Client: The target is a MarR family transcriptional regulator from Enterobacterales: MIYCKRVYESVSPEDGYRVLVDRLWPRGIKKTDLQYREWNKEVAPSNELRKWFHQNTDQFSAFIERYYQELNNNPQSWVALIEKAQQGNLTLLYSAKDAEHNQAQVLKAFIEENIQSLDK

The starting binder is a nanobody: QVQLQESGGGLVQPGGSLRLSCAASGFIFSNYLMSWVRQAPGEGREWVSSITGRSGAAFYAKSVKGRFTIARDNVKNTLYLLMDSLKSDDTAVYYCAKVSVDGGEVVYSWGQGTQVTVSS

This is the structural model for those sequences.
């Protein structure tokens, strides 16, 4: 299963492989205090896309498409995450306040689509 | 060549339900994010919901979350919007949209729209 969880929430045994998918380190958390297996900055949206979305929060469908294009152009950043998702639970950690309209939710959908493609 | 034809709109009382449909042709439907966007009289277009191509991950605007359900049938090339607990603020023309990125620009292909009117 692939989960999305805010970095400020409690750790659960069901989280499995915990990967931070923010480009910038979350505010208010020391690196020694966050339980994570990987900080994958390269899979996060570019700084340009992140800044664009902050100014265009009503355009989530456009954010999805722009981020999908970035991910498709950088398979090295996420191919290993597919392996983790196939081996057990994968939790995508993020800091954004909006639990539904954020990059972790889009990345989850992207990985799930690419797992289906690999089964073919 | 992209053709999108919405249907299923109508007049309904507050608290009522409707199911919108969008027949799609001229592209490989399962490869694309599809969206519902609405426009009330005298207002700009407002994103309502999106669904990813193959994984079927669904995203909703906060104003409709919990009341609307987006769905797709990739065999019949049809997009749906199930609308429950309708309110007068939901009165609008509802458009089916294919969303893509061309040369870094987000490009929308629109249907003709279907009118939804919620009045007591």
């Amino acid at each position: 299963m692939i989960y999305c969880k805010r970095v400020y929430e409690s750790v659960s045994p069901e989280d499995g492989y915990r990967v931070l998918v923010d480009r910038l380190w979350p505010r208010g958390i020391k690196k020694t205090d966050l339980q994570y297996r990987e900080w994958n900055k390269e899979v996060a949206p570019s700084n340009e896309l992140r800044k664009w979305f902050h100014q265009n929060t009503d355009q989530f469908s456009a954010f999805i498409e722009r981020y999908y294009q970035e991910l498709n152009n950088n398979p090295q950043s996420w191919v290993a995450l597919i392996e983790k998702a196939q081996q057990g639970n994968l939790t995508l950690l993020y800091s954004a306040k909006d639990a539904e309209h954020n990059q972790a939710q889009v990345l989850k959908a992207f990985i799930e689509e690419n797992i289906q493609s690999l089964d073919k | 060549q992209v053709q999108l034809q919405e249907s299923g709109g109508g007049l309904v009382q507050p608290g009522g339900s409707l199911r919108l449909s969008c027949a799609a042709s001229g592209f490989i439907f399962s490869n694309y994010l599809m969206s519902w966007v609405r426009q009330a009289p005298g207002e700009g277009r407002e994103w309502v919901s999106s669904i990813t191509g193959r994984s079927g991950a669904a995203f909703y605007a906060k104003s409709v979350k919990g009341r609307f359900t987006i769905a797709r049938d990739n065999v019949k090339n049809t997009l749906y919007l199930l609308m429950d607990s309708l309110k007068s603020d939901d009165t609008a023309v509802y458009y089916c949209a294919k969303v893509s990125v061309d040369g870094g620009e987000v490009v929308y292909s629109w249907g003709q729209g279907t009118q939804v009117t919620v009045s007591s």

Where do they meet?

Consultant: Mostly on target helices, across F60 to N72 and Q105 to Q116, and on a loop carrying D98, E100 and H101. The binder uses all three CDRs and some framework. Numbering is sequential along each chain, without an antibody scheme. Every structure and binding effect here is computed rather than measured.

Client: Could you help me understand the effect of binder mutations S50→V, V99→I and G104→D on recognition?

Consultant: Predicted recognition suffers badly. In the starting design, S50 in CDR2 grazes target S61 and I64. In CDR3, V99 rests on target E65 and G104 makes a backbone hydrogen bond with target R66. The mutant has no reliable placement, and no single mutation can be blamed.

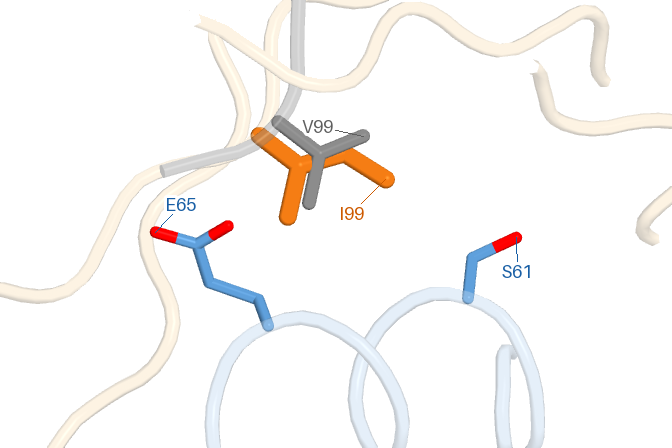
V99→I near target S61 and E65, with the old side chain gray, the new one orange and target residues blue. Dashes in these pictures mark polar contacts in a single prediction; the text follows the consensus of the predictions, so the two can differ.

Client: True or false: L33→K makes the binder weaker.

Consultant: True, it is predicted to be far weaker. L33 in CDR1 lies against target S61, I64 and E65, whereas the mutant finds no convincing fit. Burying a charge beside I64 may cost more than nearby E65 can repay.

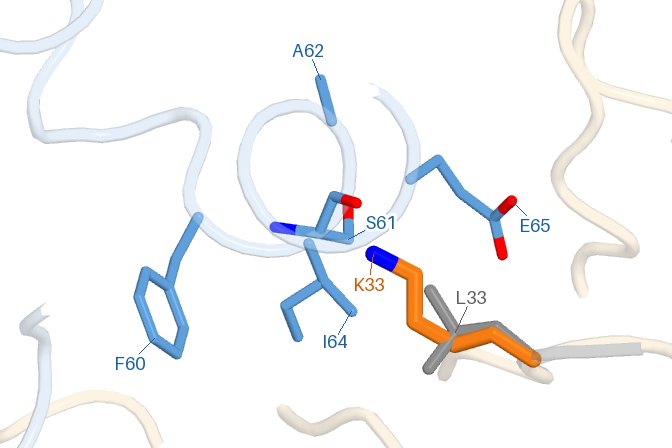
L33→K laid onto the earlier design's pose, with target F60, S61, A62, I64 and E65.

Client: How does F59→S change affinity?

Consultant: It is expected to lower it sharply. F59 in CDR2 covers target F60, I64 and Q105. With serine the binding position becomes uncertain, probably because a small polar group cannot cover this largely hydrophobic patch.

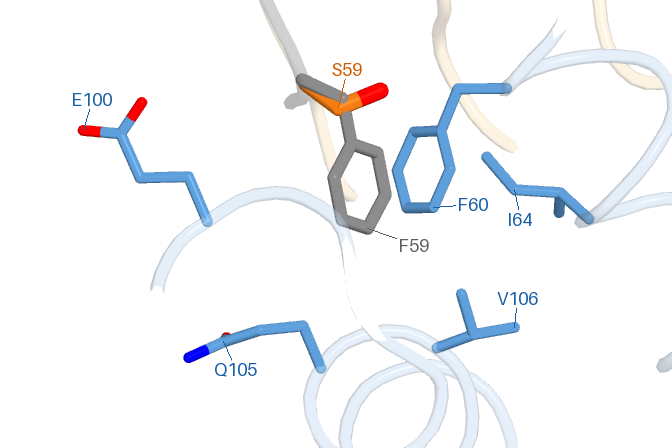
F59→S with target F60, I64, E100, Q105 and V106.

Client: I wonder what T52→H does to recognition.

Consultant: It suffers greatly in the prediction. T52 in CDR2 hydrogen-bonds to target E113, and the mutant cannot be placed with confidence. The bulkier ring may not fit where threonine offers its hydroxyl.

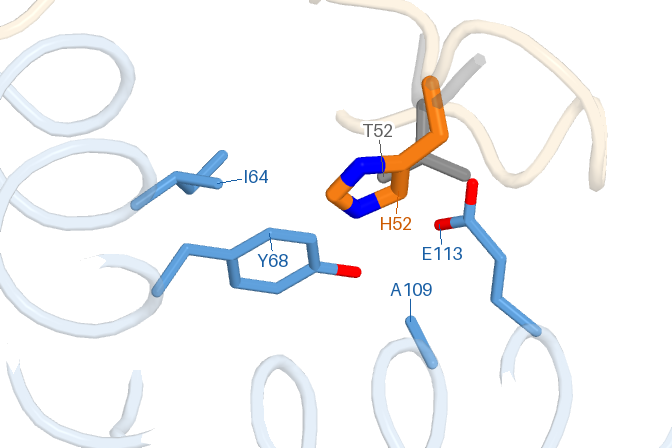
T52→H with target I64, Y68, A109 and E113.

Client: True or false: V106→I in the binder weakens binding.

Consultant: False; predicted binding barely shifts. This CDR3 valine leans on target A62 and R66, while isoleucine keeps only R66. The extra carbon seems to add nothing, and the starting sequence remains the working design.

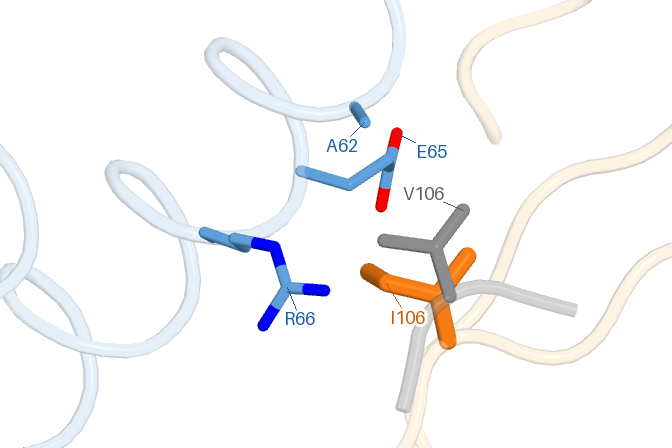
Binder V106→I with target A62, E65 and R66.

Client: How do S50→T, S55→M and G104→Y change affinity?

Consultant: Computed affinity falls steeply, with no dependable structure for the complex. Methionine lacks the hydroxyl with which S55 in CDR2 probably hydrogen-bonds to target E113. But added bulk at binder positions 50 and 104, near target S61 and R66 respectively, could equally be responsible.

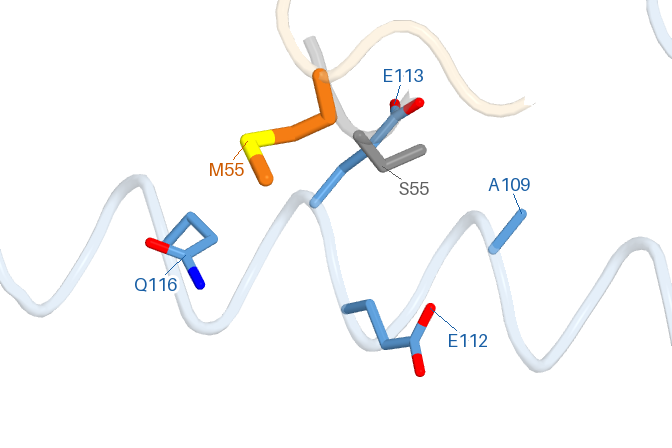
S55→M with target A109, E112, E113 and Q116.

Client: Could you explain how N31→L, G53→R and G104→D affect recognition?

Consultant: Predicted recognition improves, and this becomes the working design. G53 in CDR2 only brushes target E113, whereas arginine forms a salt bridge with target E65 and lies against Y68. Position 31 in CDR1 has no lasting contact either way, and D104 loses the backbone hydrogen bond to target R66. Elsewhere, binder F59 gains target V106, while binder S55 lets go of E113. Arginine's reach and charge plausibly help, but the mutations come together, so credit is uncertain.

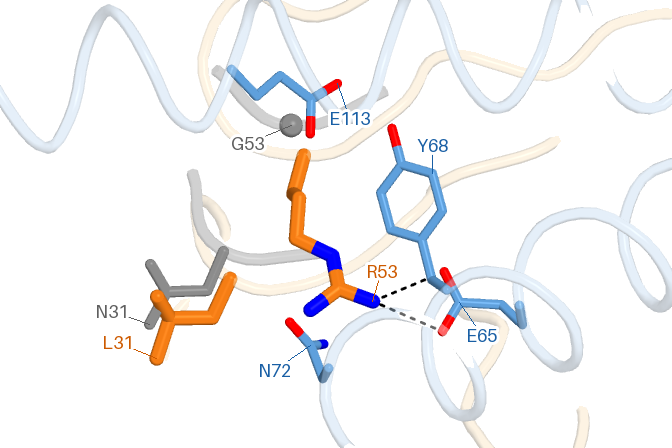
G53→R and N31→L with target E65, Y68, N72 and E113.

Client: True or false: E105→D makes the binder weaker.

Consultant: False, it is predicted to be stronger, and the mutation is kept. Neither side chain at this CDR3 position touches the target consistently, so the contacts do not explain the gain.

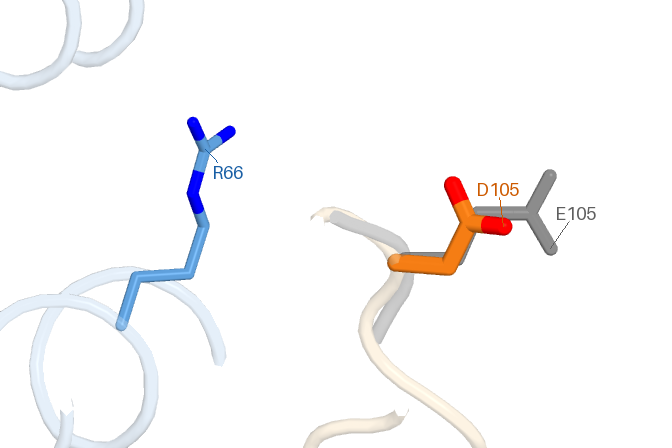
Binder E105→D with target R66.

Client: How does Y108→W change affinity?

Consultant: It is predicted to lower it greatly. Y108 in CDR3 hydrogen-bonds to target S61, which tryptophan merely skims. Losing the tyrosine hydroxyl is a likely cause.

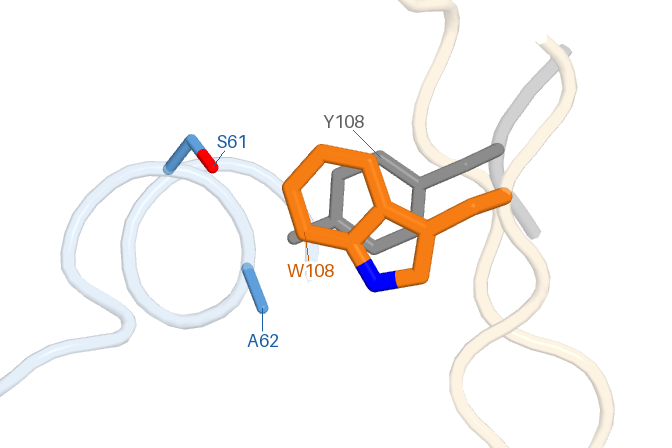
Y108→W with target S61 and A62.

Client: I wonder how F59→I affects recognition.

Consultant: Modelled recognition suffers severely. In the working design, F59 nestles among target F60, I64, Q105 and V106; the mutant has no trustworthy placement. Hydrophobicity alone seems insufficient, so the ring's size and flatness probably matter.

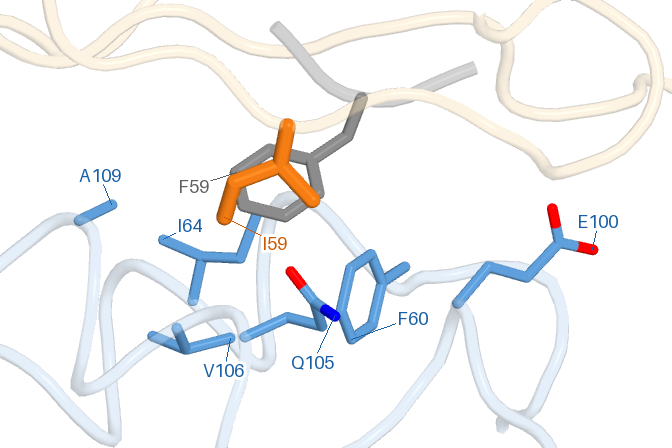
F59→I with target F60, I64, Q105, V106 and A109.

Client: True or false: Y108→R weakens binding.

Consultant: True, predicted binding weakens. The hydrogen bond to target S61 gives way to glancing contact with Q59, S61 and A62. Arginine can donate hydrogen bonds, but apparently lacks the geometry for this one.

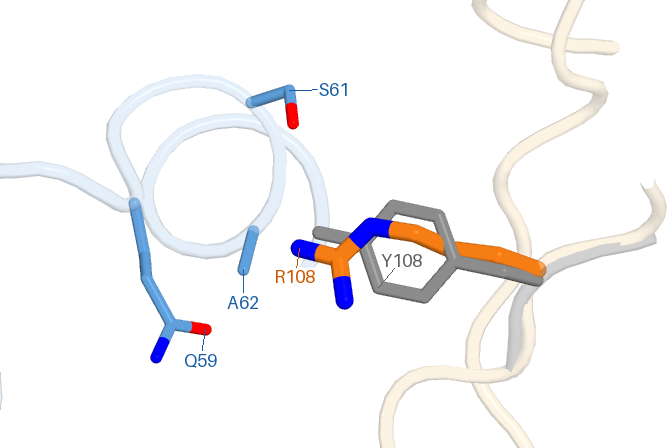
Y108→R with target Q59, S61 and A62.

Client: How does S55→N change affinity?

Consultant: It is expected to leave it about unchanged, so serine stays. Both residues only graze target Q116, suggesting that one small polar group serves as well as the other here.

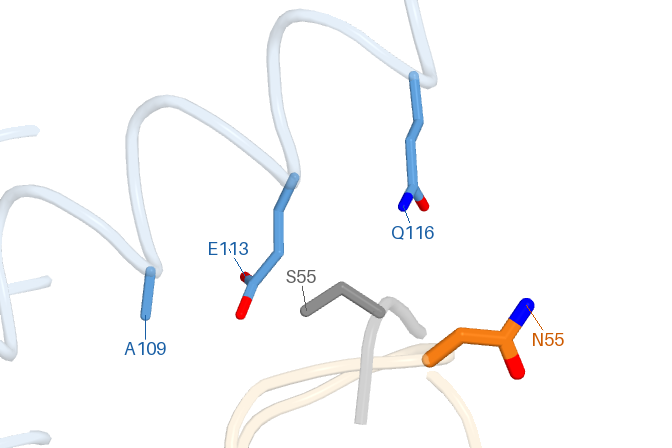
S55→N with target A109, E113 and Q116.

Client: Can you help me understand what D104→L does to recognition?

Consultant: Predicted recognition looks essentially the same, and D104 stays. Light contact with target R66 becomes a backbone hydrogen bond again, without evident benefit. This suggests aspartate's charge is not essential.

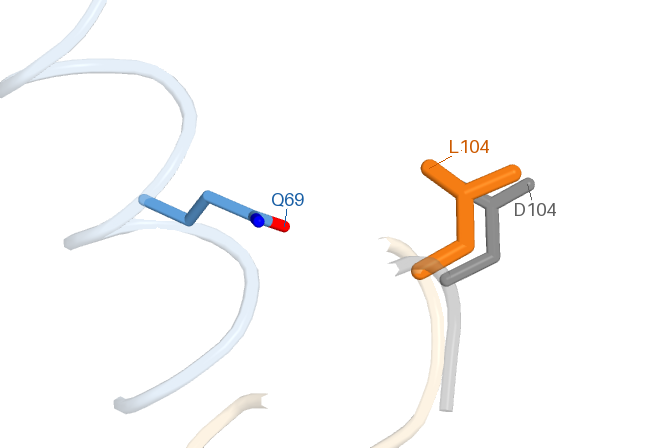
D104→L with target Q69.

Client: True or false: A57→W makes the binder weaker.

Consultant: True, far weaker in the prediction. A57 in CDR2 sits against target A109. Tryptophan also reaches target E112 and E113, hydrogen-bonding to E112, but binder D104 ends up near the similarly charged target E48. The bulk may shift the binder unfavorably despite the added contacts.

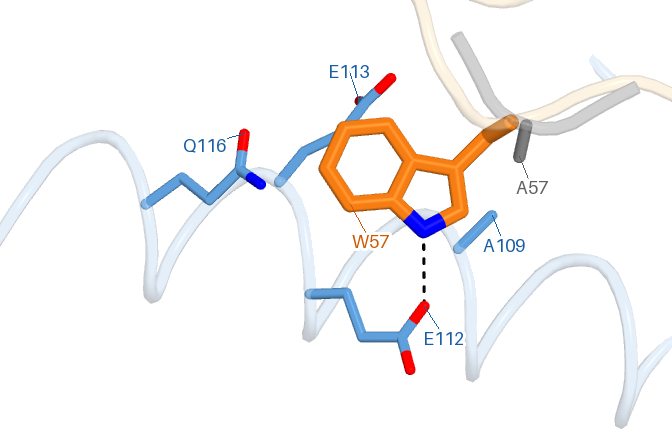
A57→W with target A109, E112, E113 and Q116.

Client: How do L33→F, S35→M and S55→V change affinity?

Consultant: Predicted affinity drops a long way. F33 adds target Y68 to leucine's I64 and E65, position 35 in CDR1 still just skims target S61, and V55 settles against target Q116. Binder W47 and F59 gain target S61 and A109 respectively, but binder R53 loses both E65 and Y68. The new ring may displace that arginine, though no mutant isolates it.

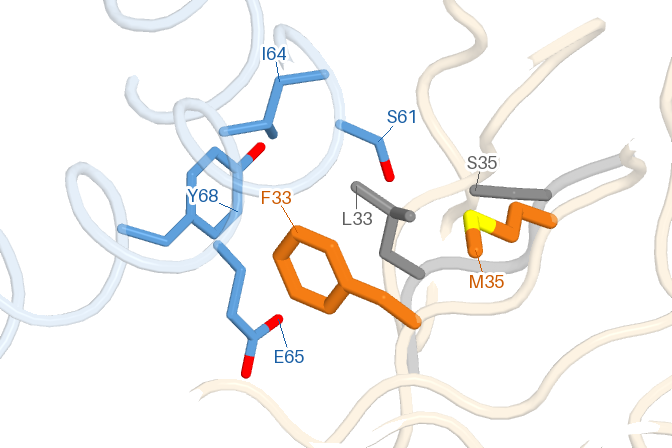
L33→F and S35→M with target S61, I64, E65 and Y68.

Client: I wonder what effect V101→S has on recognition.

Consultant: Predicted recognition improves greatly, making this the working design. V101 in CDR3 presses against target E65, R66 and Q69. Serine keeps Q69 and hydrogen-bonds to E65 through both backbone and side chain. Binder V106 also gains contact with E65, while R53 gives up its salt bridge there. A small hydroxyl group probably suits this carboxylate better than valine's methyls.

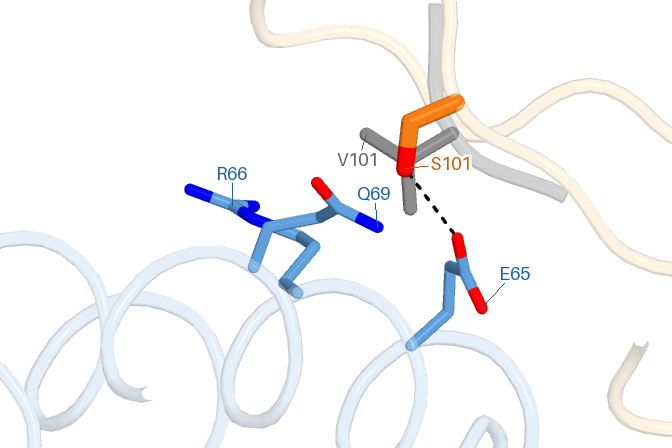
V101→S with target E65, R66 and Q69.

Client: True or false: S35→T, S55→D and F59→W together weaken binding.

Consultant: True, computed binding is much weaker. S35 now hydrogen-bonds to target S61, and threonine loses that bond. D55 loses serine's faint contact with target Q116. W59 keeps phenylalanine's partners, adds target H101 and A109, and hydrogen-bonds to the backbone of E100. The lost bond, an acid near target glutamates, or crowding could each outweigh those additions.

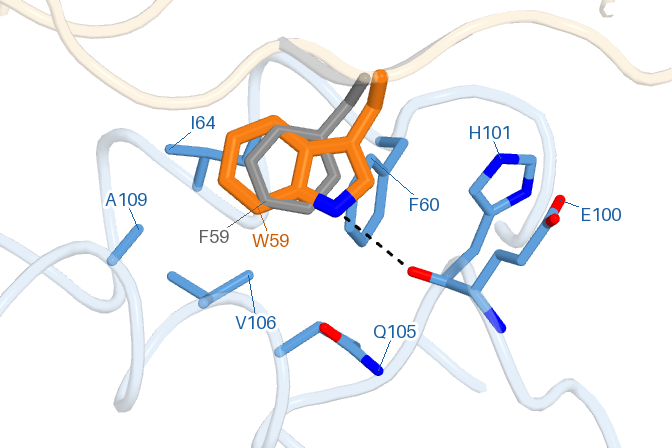
F59→W with target F60, I64, E100, H101, Q105, V106 and A109.

Client: How does S101→R change affinity?

Consultant: It is predicted to lower it sharply. Arginine lies against target E65 and Q69 but loses serine's hydrogen bonds and brings positive charge near target R66. Binder L33 also loses E65. Repulsion and the missing bonds probably both contribute.

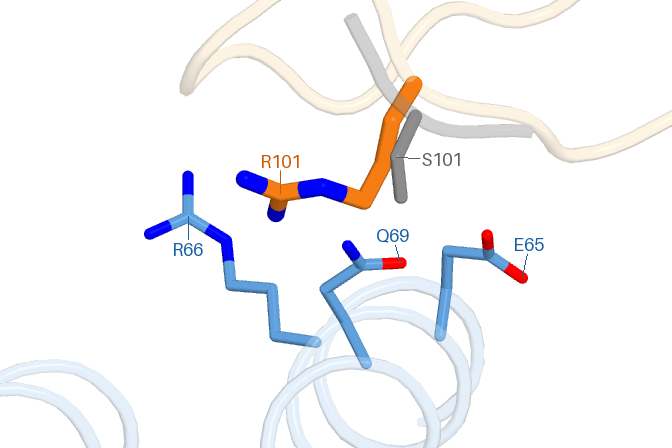
S101→R with target E65, R66 and Q69.

Client: Which design is best overall?

Consultant: The one carrying N31→L, G53→R, V101→S, G104→D and E105→D. It is predicted to bind far better than the start, with a confidently modelled interface. Its sequence is: QVQLQESGGGLVQPGGSLRLSCAASGFIFSLYLMSWVRQAPGEGREWVSSITRRSGAAFYAKSVKGRFTIARDNVKNTLYLLMDSLKSDDTAVYYCAKVSSDGDDVVYSWGQGTQVTVSS

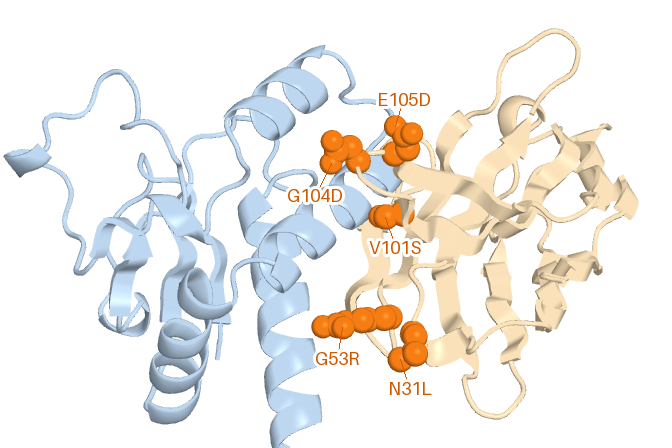
The whole final complex, with the target pale blue, the binder pale orange and side chains that differ from the start as orange spheres.

Client: What does this target want from a binder?

Consultant: The predictions favor a fitted hydrophobic core ringed by hydrogen bonds. In the core, that means phenylalanine at binder position 59, over target F60, I64, Q105 and V106, and leucine at 33, against I64 and E65.

Around it, they favor hydroxyl side chains: binder S101 for target E65, T52 for target E113, and S35 and S50 for target S61. Tyrosine is preferred at 108, although its bond to S61 is not among the final contacts. Binder R53 ends up against target Y68, salt-bridged to E113, and the shorter acid is favored at binder position 105 for no evident reason.

The binder's framework holds the target loop, with W47 and Y60 at H101, K62 at D98 and K65 at E100, though no mutant tests these.

The predictions argue against lysine at binder position 33, histidine at 52, tryptophan at 57, smaller residues at 59, and arginine at 101 beside target R66. They favor fit over bulk, since mutants that touch more of the target can still fare far worse.